# A helical minibinder against a bacterial molybdopterin-binding domain

An arginine near the end of the target chain stands out at this site, sitting on a strand opposite a cluster of acidic binder side chains. The target is a bacterial oxidoreductase molybdopterin-binding domain-containing protein, and the 68-residue minibinder meets it mainly through its first two helices.

Target sequence: MRTFSILSWLAISLFFLTTSPHIEVVQAKGEPCQGGYSDRFCLTGKVENCRKYSLADLQQYPTSSQITVSYYSGKEGLVTKTYIGVPLMDLLNDAVIITDPTRKNDRLRKYVVVRATDCYEVVLSLAELVSDFGHQQVLVAFATGDGQPLDDKEGMARLIVPGDKSGGRSVSNISMIKVRSAP

Starting binder: MSDDDEKWLNMLAEDARDILEDAERDARYRGKPVDKAEFFEKRFAQLRRVFPGIPPEFVRRVLREALA

Predicted complex (target, then binder):
Amino acid sequence: MRTFSILSWLAISLFFLTTSPHIEVVQAKGEPCQGGYSDRFCLTGKVENCRKYSLADLQQYPTSSQITVSYYSGKEGLVTKTYIGVPLMDLLNDAVIITDPTRKNDRLRKYVVVRATDCYEVVLSLAELVSDFGHQQVLVAFATGDGQPLDDKEGMARLIVPGDKSGGRSVSNISMIKVRSAP
Amino acid sequence: MSDDDEKWLNMLAEDARDILEDAERDARYRGKPVDKAEFFEKRFAQLRRVFPGIPPEFVRRVLREALA
Repeated sequence: MRTFSILSWLAISLFFLTTSPHIEVVQAKGEPCQGGYSDRFCLTGKVENCRKYSLADLQQYPTSSQITVSYYSGKEGLVTKTYIGVPLMDLLNDAVIITDPTRKNDRLRKYVVVRATDCYEVVLSLAELVSDFGHQQVLVAFATGDGQPLDDKEGMARLIVPGDKSGGRSVSNISMIKVRSAP
Repeated sequence: MSDDDEKWLNMLAEDARDILEDAERDARYRGKPVDKAEFFEKRFAQLRRVFPGIPPEFVRRVLREALA
């Protein structure tokens, strides 16, 4: 459907007359990494409760927090900004991470992949998030400190990693949060 | 019907490969094989819950192809 580069596709499909590279069975999978705004992200992986999150879903969390962070951005230099968001650990608690009870401290082998709509990815260990280890207050931000939604550059939701000196883990336009186990 | 939901379904179905890989590594550690049929049905049920508007047979086909 999406990779109609062939003229016969253009002749068959009216709204694809001008495109070359689209159809269902071909490698249209590159389209998921196009970037830009998304009105949702998915939480998935080694969890019991895989789900979608909209802005409204994030706004309904009673545990939303405000935090001011400073970090270096390659484009903007030093940035100081206040966000309102849901602690990432609260989303993970609702998801119920699956652990192997026969493996001592199996939860310490878990890590979280956070992916943007352009497929930029970062990793956090579960250990840096949980309260009896790193206890880092990582947020899934959905608004600035004045209560306004994030802009299109940041997207519906942005990851905020307090204490990082650089902004590289502060993923904008989150598309997926995935829990995995170490090898 | 949402083309957007189909995109997200495809992405989550492909994600299941990573989850199966993790389960298989854990199974080798414990000396027991993964029950792939049980894994499939559990993942299928999760995808059905996330995408209730997508016909079940379409969800099953996409997941089967992703895990093939």

Every interface here is a computed model, and every effect on binding is predicted from it rather than measured. Each candidate makes one substitution in the template, meaning the best design so far.

## Helix 1 along the target's strands

Introduced into the binder, D5->E gives a predicted affinity that is conserved. Near the start of helix 1, aspartate forms salt bridges with target R40 and K52, and glutamate reaches the same partners. Those long, flexible side chains can probably adjust to an extra methylene. The template keeps D5.

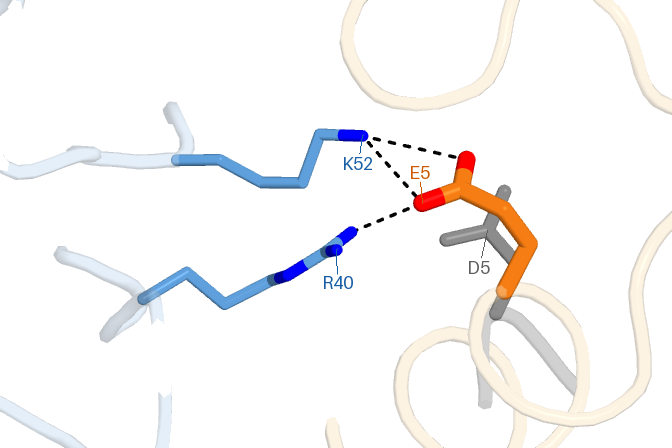
D5->E beside target R40 and K52, with the old side chain gray, the new one orange and target residues blue. In every panel, a dashed line is a polar contact in that particular model; the text goes by what most predictions agree on, which may be fewer bonds.

Where I19->R is made, modelled affinity drops steeply. The isoleucine, midway along helix 1, rests against target G45. Arginine keeps that contact and adds a hydrogen bond to the G45 backbone, but binder D22 stops packing against target S181. A long, charged side chain probably fits poorly so close to the target backbone, costing more than the hydrogen bond returns. I19 stays.

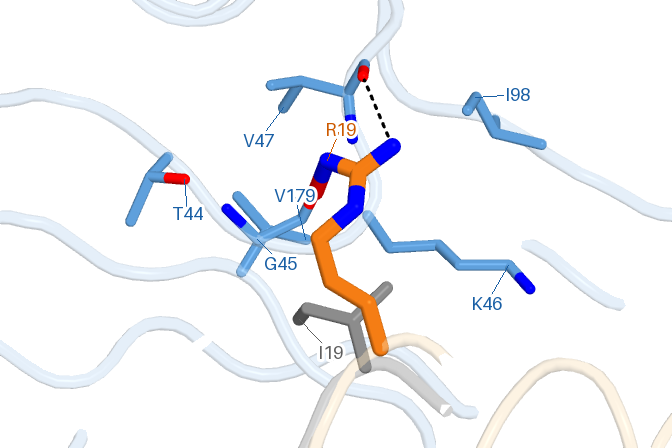
I19->R with target T44, G45, K46, V47, I98 and V179.

D22->H is classed as strongly affinity-reducing in the prediction. D22 forms a salt bridge with that prominent target arginine, R180, lies against R180 and S181, and hydrogen-bonds to the S181 backbone. Histidine hydrogen-bonds to the same residues but gives up the salt bridge and the S181 packing.

The losses spread along the helix: binder D18 no longer packs against R180, E21 loses its salt bridge to it, and D26 loses its bridge to target K46. This suggests that a small acid at position 22 organizes its neighbours in a way that a bulkier, mostly neutral ring cannot. D22 is retained.

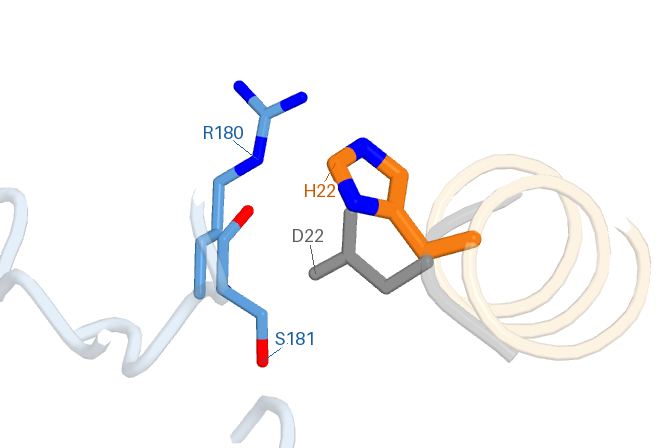
D22->H with target R180 and S181.

With R30->K, expected affinity is about the same. The arginine, late in helix 1, only grazes target D100 and T102, whereas lysine forms a salt bridge with D100. Binder D18 also gains a backbone hydrogen bond with target R180. The added contacts bring no clear benefit, and R30 stays.

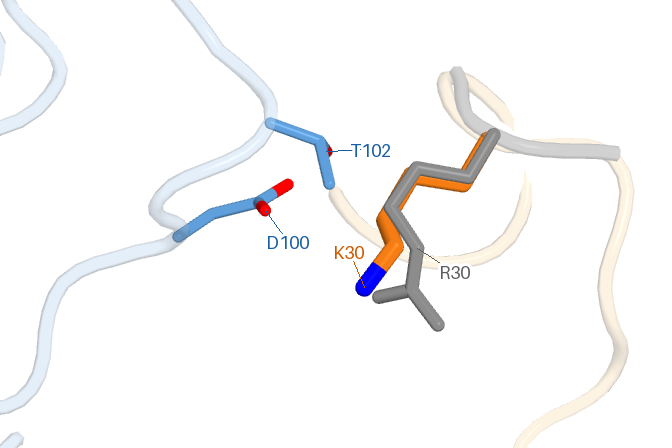
R30->K with target D100 and T102.

## Helix 2, its loop and the flanks of helix 1

Where V50->K is made, computed affinity falls sharply. This helix 2 valine sits against target C50 and K52. The lysine variant cannot be placed on the target with confidence, so its contacts are unknown. Replacing a compact hydrophobic group with a positive charge beside K52 is a plausible cause. The template keeps valine.

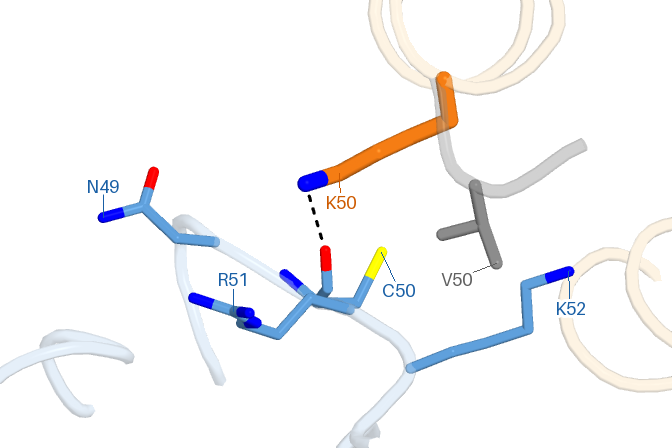
V50->K with target N49, C50, R51 and K52.

Back on helix 1, E21->L is predicted to be affinity-neutral. The glutamate's salt bridge to target R180 disappears, and leucine hardly reaches that residue. Binder D18 and D22 also pair with R180, which may make E21 dispensable. With nothing gained, the substitution is left behind.

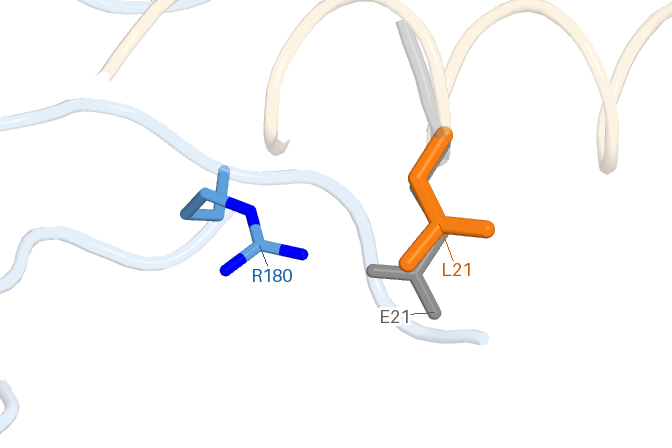
E21->L with target R180.

Introducing F51->Y, in the loop after helix 2, compromises predicted affinity. Phenylalanine brushes target K52, and tyrosine makes only glancing contact with K52 and C42. Meanwhile binder D5 loses its salt bridge to K52. The added hydroxyl may disturb the arrangement around that lysine, though such light contacts leave the cause uncertain. F51 remains.

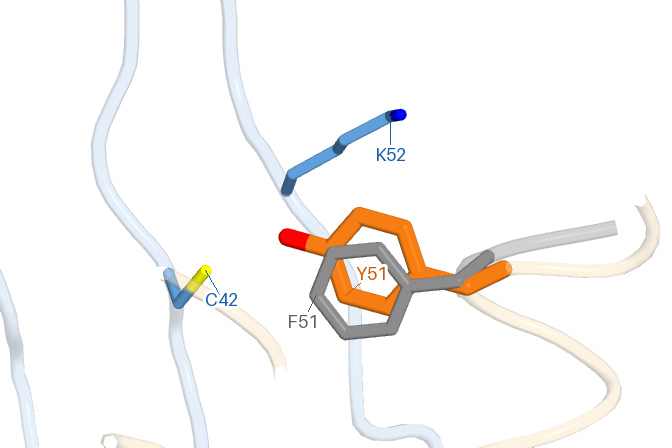
F51->Y with target C42 and K52.

With N10->L in helix 1, modelled affinity is preserved. Asparagine has no steady target partner, and leucine only skims target A28. Binder D4 loses its salt bridge to target R40 at no evident cost. Position 10 seems too peripheral for added hydrophobicity to pay, and the template is unchanged.

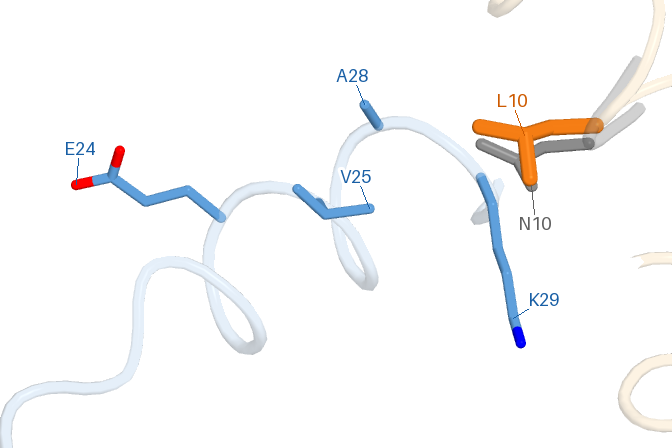
N10->L with target E24, V25, A28 and K29.

## Facing the target's C42 to C50 segment

The prediction classes A23->S as affinity-enhancing. Alanine on helix 1 scarcely contacts target K46, while the serine hydroxyl hydrogen-bonds to it. Binder D22 now packs against K46 too, and binder D26 gains a salt bridge with target K110 and a hydrogen bond with S181. A small polar group apparently engages the lysine without crowding the nearby acids. This candidate becomes the template.

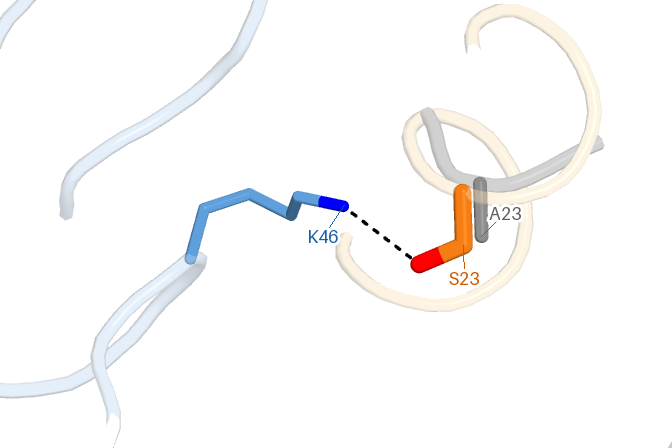
A23->S with target K46.

Introduced into this template, L12->W severely compromises expected affinity. Leucine on helix 1 nestles against target C42, T44 and C50. Tryptophan still touches the cysteines but trades T44 for R51, and binder V50 loses its contact with C50. The large ring probably crowds a patch that leucine and valine share comfortably. L12 stays.

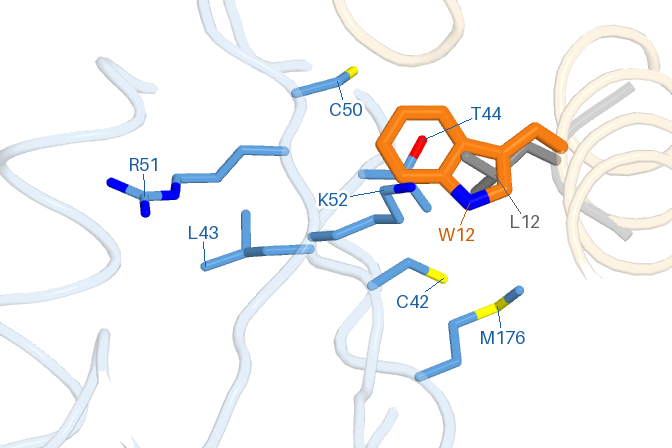
L12->W with target C42, T44, C50, R51 and their neighbours.

Where S23->P is made, predicted affinity plunges. Proline removes the hydroxyl that bonds to target K46, and no reliable bound arrangement emerges. Alanine also lacks that hydroxyl yet gives a defined interface, so the likelier problem is the backbone: proline has no amide hydrogen and tends to kink a helix. S23 is kept.

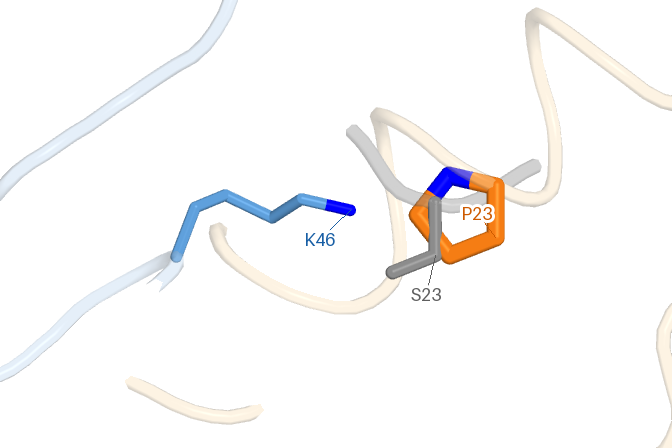
S23->P laid onto the template's pose, with target K46.

## The two ends of helix 1

D3->E comes out as affinity-neutral in the model. Neither acid makes a lasting contact with the target, so the extra length presumably has nothing to act on. The template keeps D3.

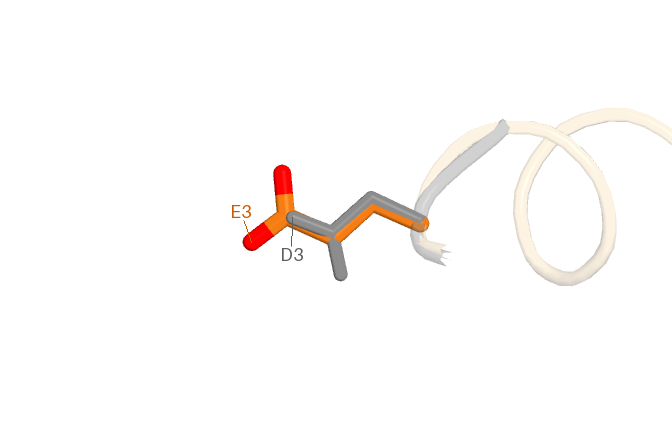
D3->E, with no target residue close enough to be drawn.

Next door, D4->E gives a computed affinity that is conserved. Aspartate forms a salt bridge with target R40 while lying near the like-charged D39. Glutamate loses the bridge and remains near D39. As with N10->L, this pairing appears expendable, but the change offers no advantage and is dropped.

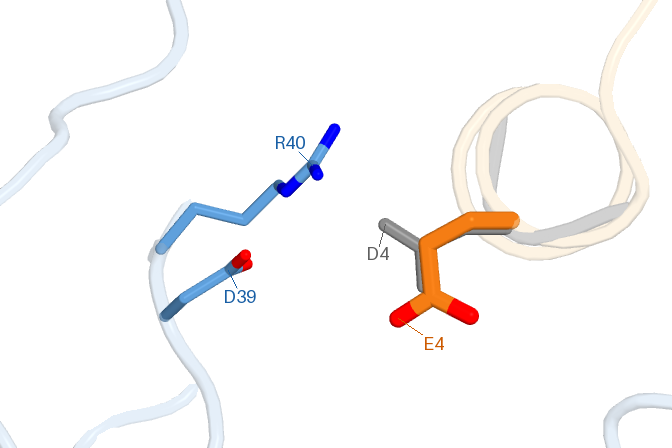
D4->E with target D39 and R40.

Toward the other end, R25->Y leaves predicted affinity about where it is. Arginine lies against target P183, with its positive charge close to target R180. Tyrosine keeps the proline contact and removes the like charge, which looks attractive on paper but brings no clear gain. R25 stays.

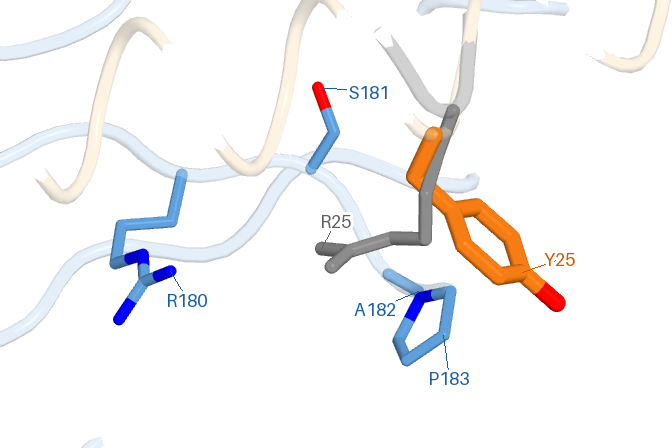
R25->Y with target R180, S181, A182 and P183.

R25->Q is also classed as neutral for modelled affinity. Glutamine rests on target P183 as arginine does. Binder R30 gains packing against target T102, while binder D26 loses its links to target K110 and S181. Quite different side chains thus seem adequate beside P183, and those D26 links may not be the main benefit of A23->S. The template is unchanged.

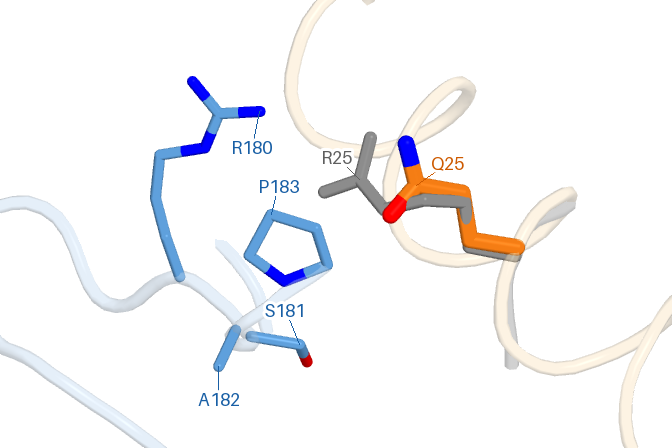
R25->Q with target R180, S181, A182 and P183.

## The early turns of helix 1

Introduced into the binder, W8->D gives a predicted affinity that is improved. Tryptophan spreads across target R40, F41, C42 and S175. Aspartate gives up F41 and S175, but packs against R40, C42 and K52 and forms salt bridges with R40 and K52.

Its neighbours adjust as well. Binder D4 now packs against target R40, binder M11 meets target C42, and binder D15 hydrogen-bonds to the target's G45 backbone, although D5 loses its bridge to R40. A spot flanked by basic residues probably suits an acid better than an aromatic ring, and the smaller side chain may help the helix settle. This candidate becomes the template, carrying S23 with it.

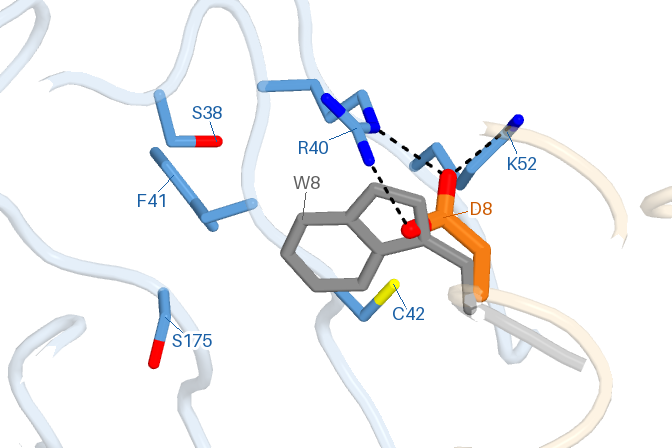
W8->D with target S38, R40, F41, C42, K52 and S175.

Where N10->T is made, expected affinity holds steady. Threonine, like asparagine, finds no stable target contact, consistent with a tolerant position. Binder D26 comes near the like-charged target D106 without apparent penalty. The substitution is not carried forward.

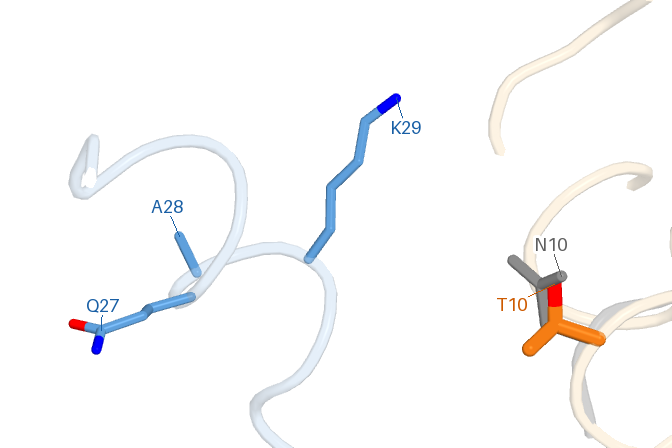
N10->T with target Q27, A28 and K29.

## The interface as a whole

The best design combines A23->S and W8->D. Its modelled interface is confident, and its predicted binding is far better than that of the starting design.

Final binder: MSDDDEKDLNMLAEDARDILEDSERDARYRGKPVDKAEFFEKRFAQLRRVFPGIPPEFVRRVLREALA

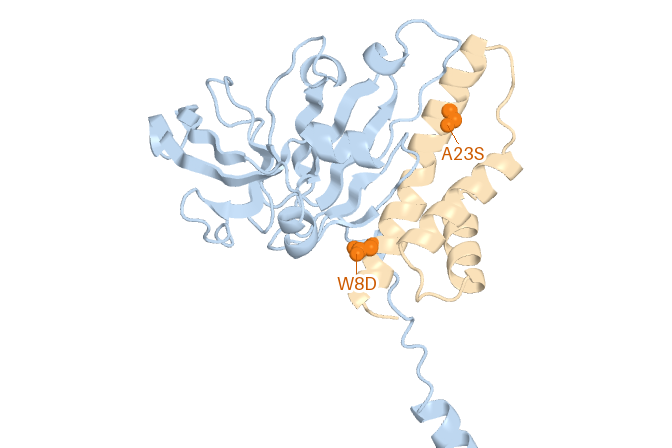
The final complex, with the target pale blue, the binder pale orange and the substituted side chains D8 and S23 as orange spheres.

The predictions favor an acidic face on helix 1, matched to the target's basic residues. Binder D8 pairs with target R40 and K52, D22 engages R180 and the S181 backbone, and the small hydroxyl of S23 meets K46. Binder D15, D18 and D26 extend this charged face, while K42, R43, Q46 and R49 on helix 2 make polar contacts around target T44, V47 and E48, though none of these is tested by substitution.

Among the polar contacts, the models favor modest aliphatic side chains: binder L12 against target C42 and T44, I19 against G45, and V50 against C50 and K52. They also prefer phenylalanine to tyrosine at binder position 51. Positions 3, 4, 5, 10, 21, 25 and 30 tolerate the substitutions tried, without clear gain. The predictions argue against tryptophan at 8 or 12, long positive side chains at 19 or 50, histidine in place of the acid at 22, and proline within the helix at 23.